A binder for translation initiation factor IF-3 from Candidatus Kerfeldbacteria faces a mixed surface, where aromatic and aliphatic side chains lie among lysines and other polar groups. The chemical problem is to shield the former from water without stranding the latter.

Target sequence: MRTHRHRRFKKIKPDKIFPRNEAIQATEVLVFSETGDRLGVIATSTAIFEARKLGLDLVAVSPKATPPVCKMMDFGKFIYQQEKNERKSKARSKKVETKGVRLSLTMGPHDEEIRRKQAQKFLDNGDRVQIEMFLRGRQKAYIAQAREKLKQFGQSLDREIHEDGFNAQGGSLSLSISNK

Starting sequence, a two-helix minibinder of 75 residues: SEADKEFNRMIDQLFEEFNQRMQEFVERVEERQRARGSEFSEEEEEEVQRQFAERFEAFGEKLEERIEEFLERHQ

Modelled complex:
Amino acid sequence: MRTHRHRRFKKIKPDKIFPRNEAIQATEVLVFSETGDRLGVIATSTAIFEARKLGLDLVAVSPKATPPVCKMMDFGKFIYQQEKNERKSKARSKKVETKGVRLSLTMGPHDEEIRRKQAQKFLDNGDRVQIEMFLRGRQKAYIAQAREKLKQFGQSLDREIHEDGFNAQGGSLSLSISNK
Amino acid sequence: SEADKEFNRMIDQLFEEFNQRMQEFVERVEERQRARGSEFSEEEEEEVQRQFAERFEAFGEKLEERIEEFLERHQ
């Protein structure tokens, strides 16, 4: 019931497709250097040793050939890129940035219009907007007015919007807005 | 030799092309996730992972074929 992680997912297994180093089963391999020089058919252990002297892997690029065809290369970079791709494919929706826009209870119409244009620009760019108001001191007695000001501000935006939630906590009020 | 350098360029190009195509695949998966507006189901995630595995296997097969062809041409 809570063990979602026990399910087996198929994973990319580059080493099964392209065995490297000690995963290469053949005793001899045809080797090409990183720079493309053909080193010929040599013992696998010798090829691994020579690749490691250069800081490289011995990679079987044609493991089914007889002898397998190998190339000395930095396979770690390739593995890293494929791991990155796998993580992206498992990620939730592309992360939409959340941009903050701050209002105050006593803000005048001119300043409010500046904030409205700023919030609208963020929405036009596909971002989520969090509209915040912080009440200080005696202003905390005016939470209902602050809530209404936030609601009216959100309704003043020119796009079809989805109000994702309203939060009021300890004199801090926020309204989250995204495009539909 | 020139043939050996051509082999190296061919291998590097094939790996780079695979990287690009895999990135394009991932971008399409990300677009599909955004269009849904919700998490993929386990079944959908497994299908994406299956497609990853299939693309790797296809690349391995392509590389085997290209290397065999190259070696036959260049003795």

All structures and binding effects here are computed, not measured. Mutations always refer to the binder, and each design is compared with its parent, the best sequence so far.

The mutation I11M leaves predicted affinity about unchanged. On the first helix, isoleucine rests against target K71. Methionine keeps that contact and reaches target V61, without evident benefit, so the starting sequence remains the parent.

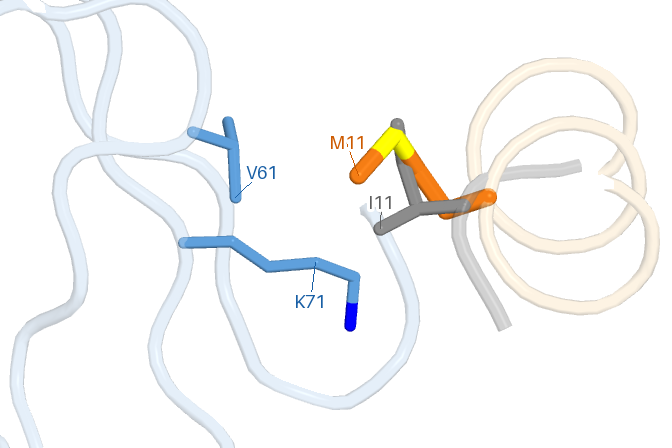
I11M beside target V61 and K71, with the old side chain gray, the new one orange and target residues blue. Throughout, dashed lines are the polar contacts of just the one model drawn; the text counts only contacts that most of the models share.

According to the prediction, G60A makes the binder no better or worse at holding the target. This second-helix glycine only grazes target I17 and F18. Alanine settles against that phenylalanine while binder F15 loses touch with it, perhaps an even exchange.

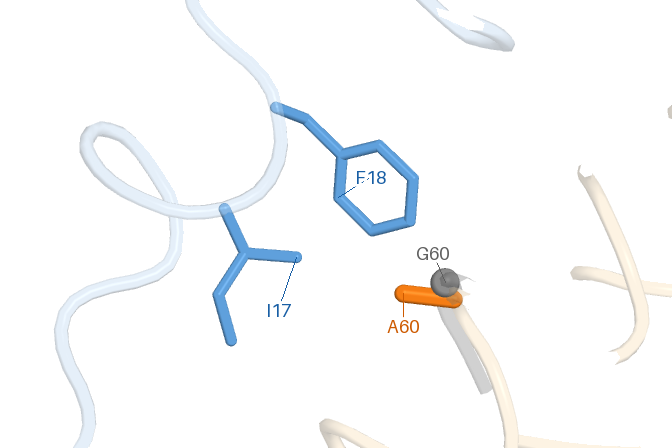
G60A with target I17 and F18.

For the design combining F15W and E64Q, the computed verdict is a greatly impaired binder. In the parent, F15 sits among target F18, V61, M73, F75 and F78, while E64 hydrogen-bonds to target S62 and the K64 backbone. The mutant cannot be placed reliably, so crowding by tryptophan is only a conjecture.

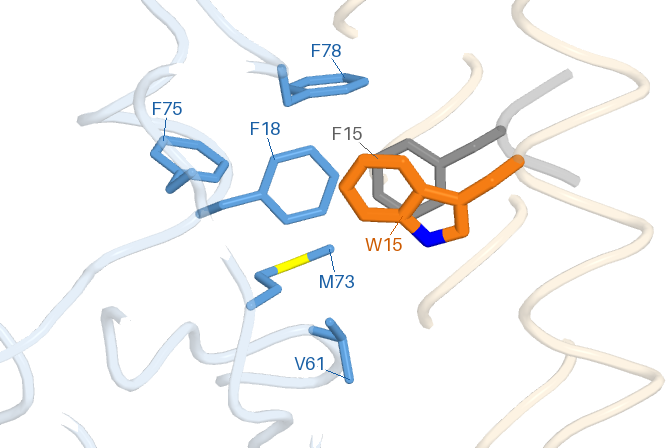
F15W with target F18, V61, M73, F75 and F78.

Together, F7Q and E39I lower predicted affinity sharply. Glutamine still meets target F32, but is probably a poorer partner for its ring. In the binder's loop, position 39 trades a glancing approach to target R92 for contact with V96. Contacts from binder M22 and V29 also disappear, and neither mutation can be blamed alone.

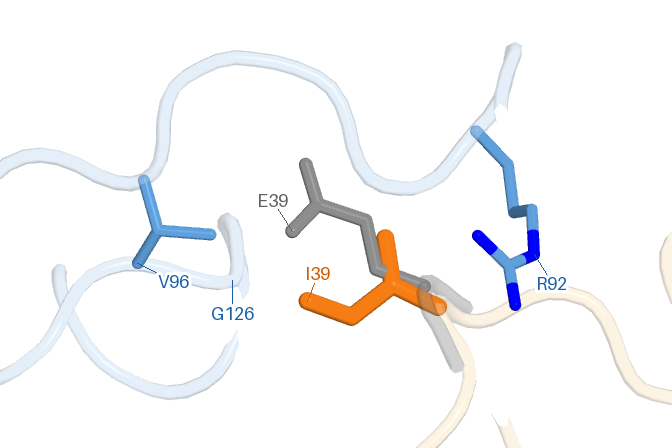
E39I with target R92, V96 and G126, the old binder superimposed on the new pose.

The prediction has F7L with F59I making the binder worse at holding the target. Leucine preserves the contact with target F32, but isoleucine no longer reaches target F18, and binder E64 loses its hydrogen bond to target S62. Either missing ring could contribute.

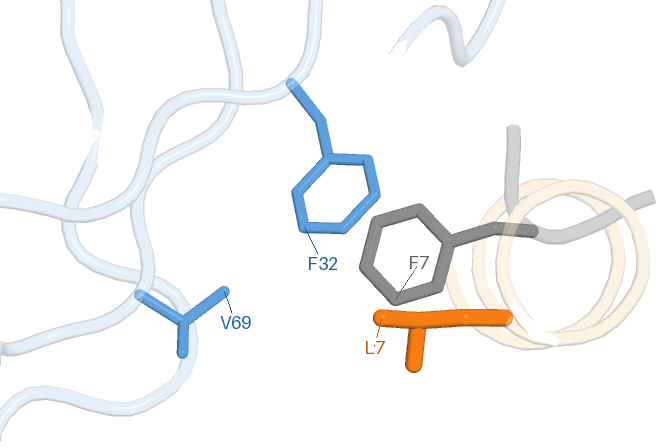
F7L with target F32 and V69.

The G60W design is computed to be an impaired binder. Tryptophan lies against target I17, F18 and K64, where glycine makes little contact. These gains do not explain the loss, though the tolerance of alanine suggests a size limit.

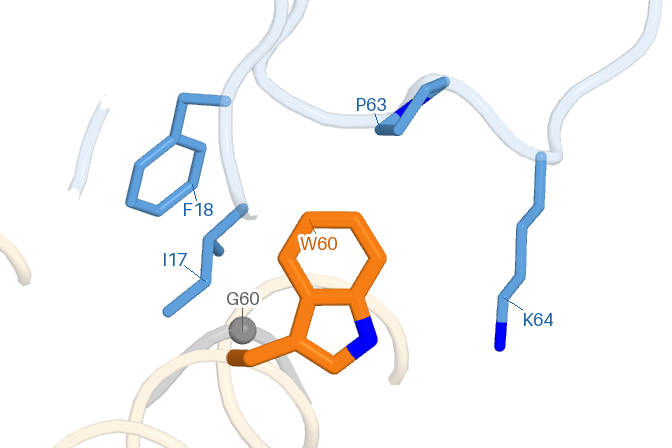
G60W with target I17, F18, P63 and K64.

Pairing Q49R with E64H keeps predicted affinity about level. Position 49 remains at the fringe of the interface. Histidine retains the hydrogen bond to target S62, gives up the one to the K64 backbone and gains contact with target A65, so glutamate appears replaceable.

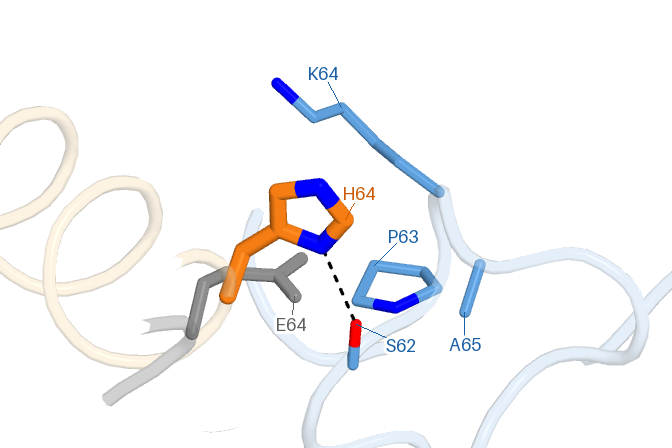
E64H with target S62, P63, K64 and A65.

As modelled, F15I with Q33E makes the binder far worse at holding the target. Isoleucine keeps target M73 and F78 but loses F18, V61 and F75. Binder E33 forms a salt bridge with target R92, which plausibly cannot repay a poorly filled hydrophobic patch, although the two effects are not separated.

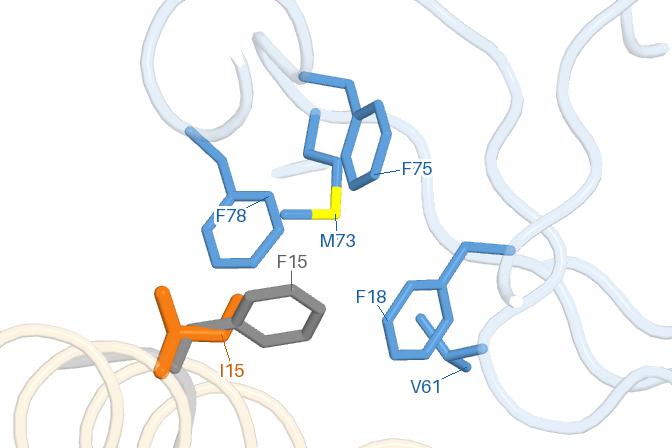
F15I with target F18, V61, M73, F75 and F78.

For I11D, the predicted verdict is an impaired binder. Aspartate stays against target K71 and adds a salt bridge to it. Since isoleucine and methionine both serve here, the likely cost is stripping water from a carboxylate at a position suited to nonpolar groups.

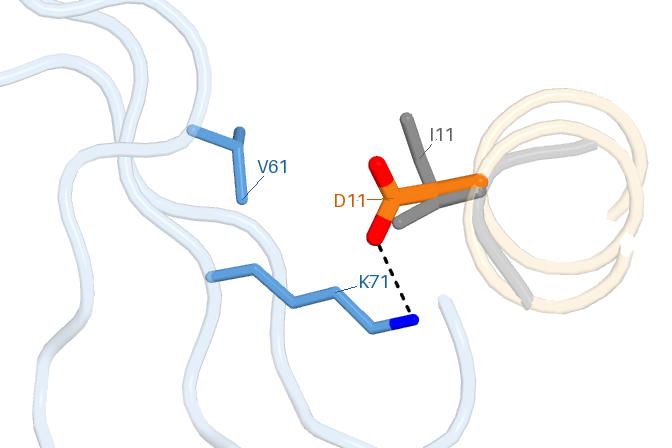
I11D with target V61 and K71.

The effect of R50K on predicted affinity is negligible. Arginine on the second helix sits near the like charge of target K10, whereas lysine has no persistent partner. Any repulsion relieved seems minor.

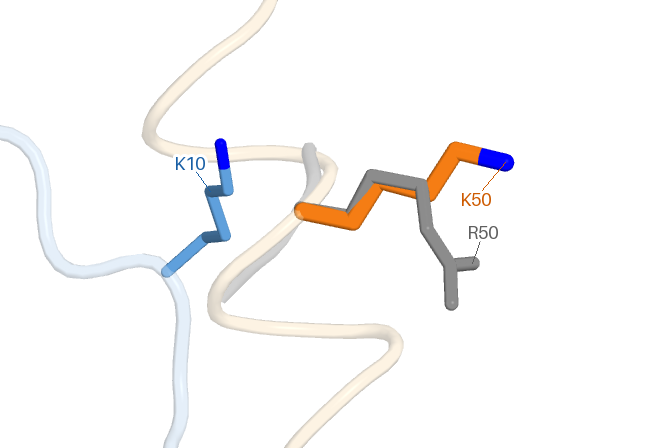
R50K with target K10.

According to the prediction, F56A with E57D leaves the binder much less able to hold the target. Phenylalanine spans target I12, P14, F78 and Q82, while alanine reaches only I12. Either acid at position 57 merely brushes target I17, making the lost bulk the likelier cause.

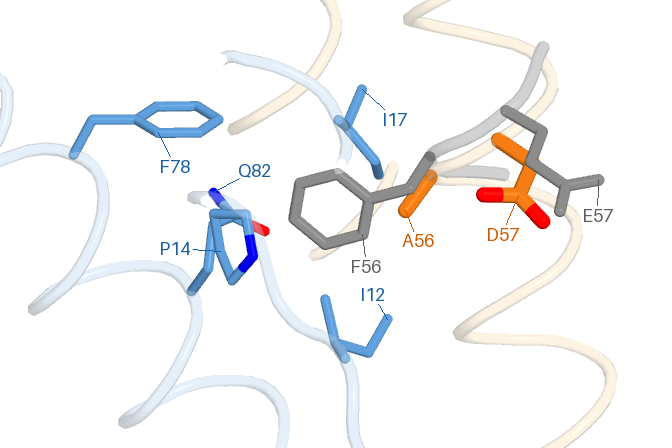
F56A and E57D with target I12, P14, I17, F78 and Q82.

The E42F design is computed to be an equivalent binder. Neither side chain at this second-helix position makes lasting contact with the target, so the new ring apparently has nothing to cover. No mutation has yet been carried forward.

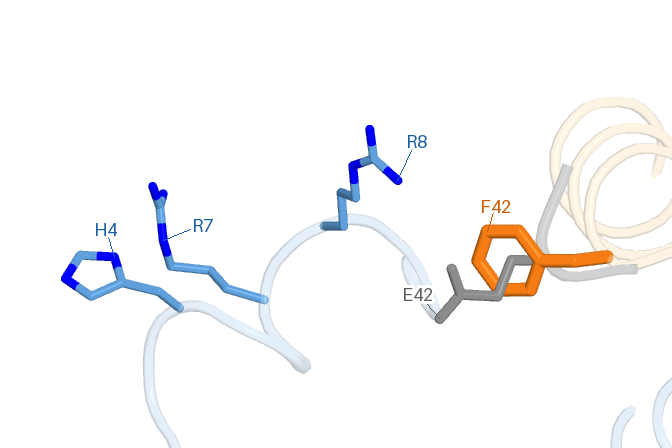
E42F with target H4, R7 and R8.

The mutation L63V holds predicted affinity roughly steady. Valine meets target F18 and V61 just as leucine does, suggesting that the shorter branched side chain suffices.

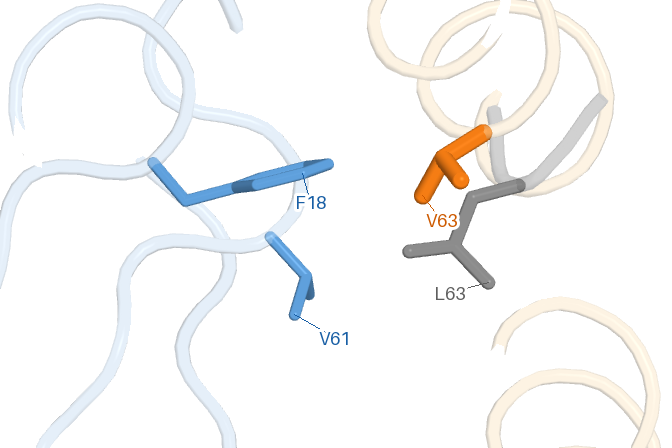
L63V with target F18 and V61.

In the prediction, D4W with F15M makes the binder far worse at holding the target. Tryptophan contacts target F32 and R38 but forfeits aspartate's hydrogen bond to the R38 backbone. Methionine, like isoleucine before it, keeps only target M73 and F78. The recurrence implicates position 15 without isolating it.

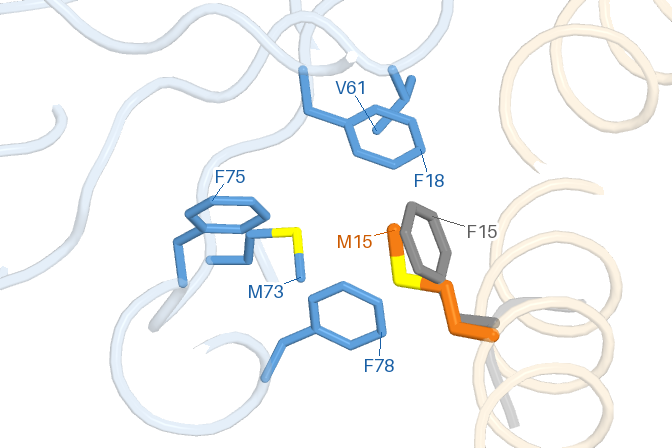
F15M with target F18, V61, M73, F75 and F78.

For F56L, the computed verdict is an improved binder. Leucine keeps target P14 while contacts with I12, F78 and Q82 recede, and binder N19 gains a hydrogen bond to target Q81. The contacts do not clearly explain the gain. Leucine may fit more comfortably than a rigid ring while supplying bulk that alanine lacks. This design becomes the parent.

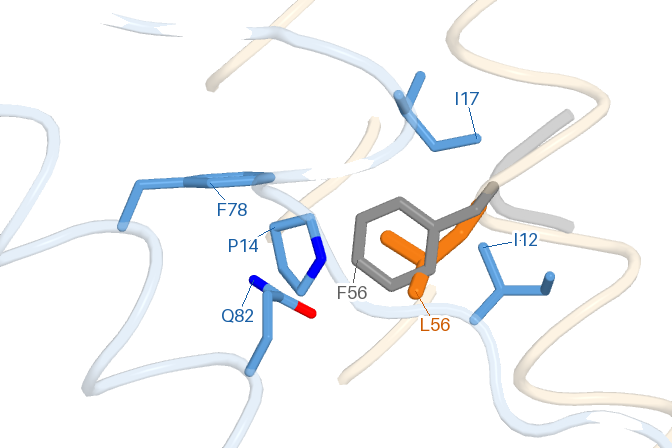
F56L with target I12, P14, I17, F78 and Q82.

Adding A53V leaves predicted affinity much as it is. Alanine and valine both lean on target I12. Binder Q49 gains a hydrogen bond to target E86 as binder N19 loses its bond to target Q81. The mutation is not retained.

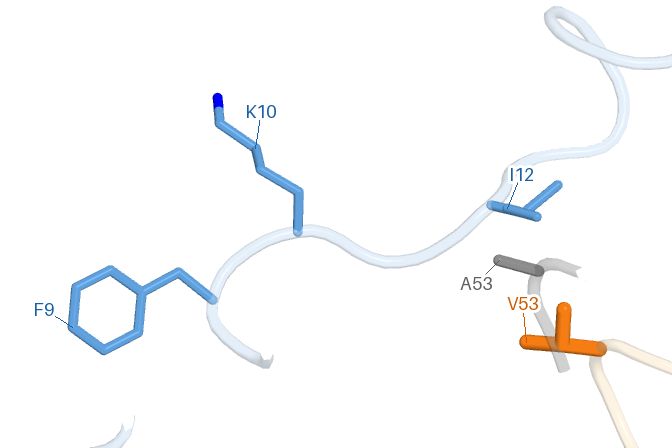
A53V with target F9, K10 and I12.

As modelled, D4A with E30L makes the binder better at holding the target. Alanine relinquishes target R38, leucine takes glutamate's place against target K88, and binder F70 and L71 come to rest on target F32. Leucine may suit the lysine's hydrocarbon stem, or the smaller residue 4 may let the helix ends settle. The credit cannot be divided, and both mutations join F56L in the parent.

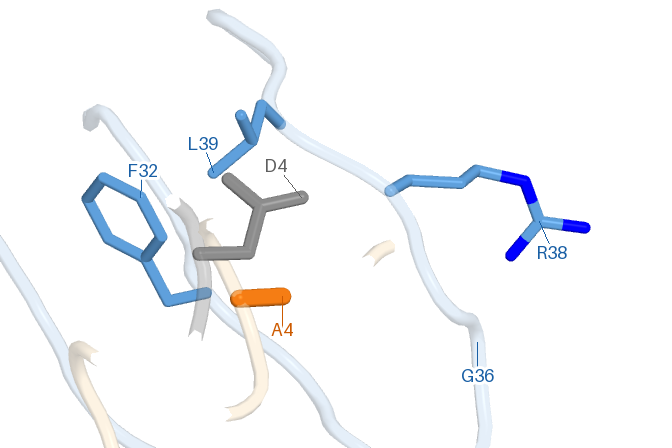
D4A with target F32, G36, R38 and L39.

The design bearing F7W and A53N is predicted to be an equivalent binder. Tryptophan keeps target F32 and exchanges K71 for G36 and V61. Asparagine loses target F9 but hydrogen-bonds to the backbone of target K10 and I12. The gains may simply offset the losses, and the parent stands.

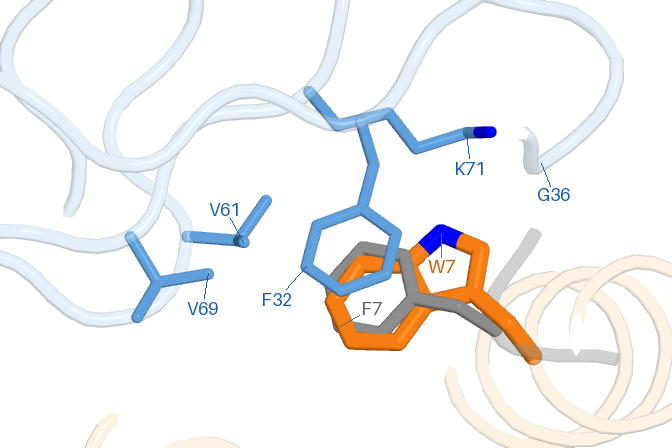
F7W with target F32, G36, V61, V69 and K71.

The best design overall carries D4A, E30L and F56L, and is predicted to bind better than the start, with a confidently modelled interface.

Final sequence: SEAAKEFNRMIDQLFEEFNQRMQEFVERVLERQRARGSEFSEEEEEEVQRQFAERLEAFGEKLEERIEEFLERHQ

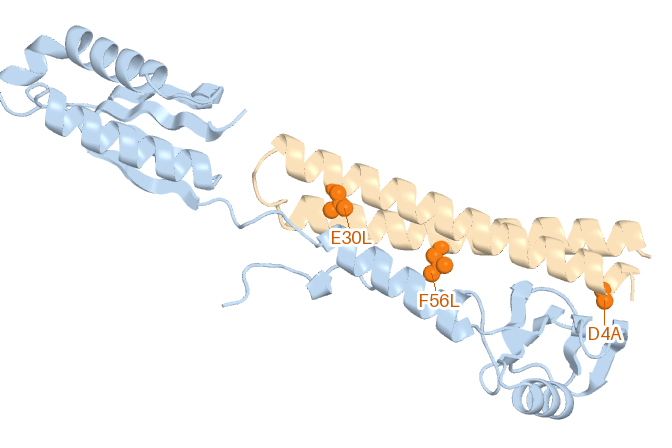
The final complex, with the target pale blue, the binder pale orange and the side chains from D4A, E30L and F56L as orange spheres.

The predictions favor a nonpolar face with side chains sized to their sites. At its center, binder F15 meets target M73, F75 and F78. Every design replacing it fares far worse, though each carries a second mutation. Position 56 favors leucine against target I12, P14, I17 and F78. Position 7 appears to suit an aromatic ring beside target F32, and position 11 a nonpolar chain beside target K71. Binder F59 and a branched residue at 63 cover target F18, and alanine at 4 with leucine at 30 is favored as a pair. Around these contacts, binder N8, N19 and E64 hydrogen-bond to target K71, Q82 and S62, respectively.

The predictions disfavor aspartate at binder position 11, tryptophan at 60 and, less certainly, alanine at 56. On this surface, an added salt bridge or a larger side chain is not expected to make up for a poorer hydrophobic fit.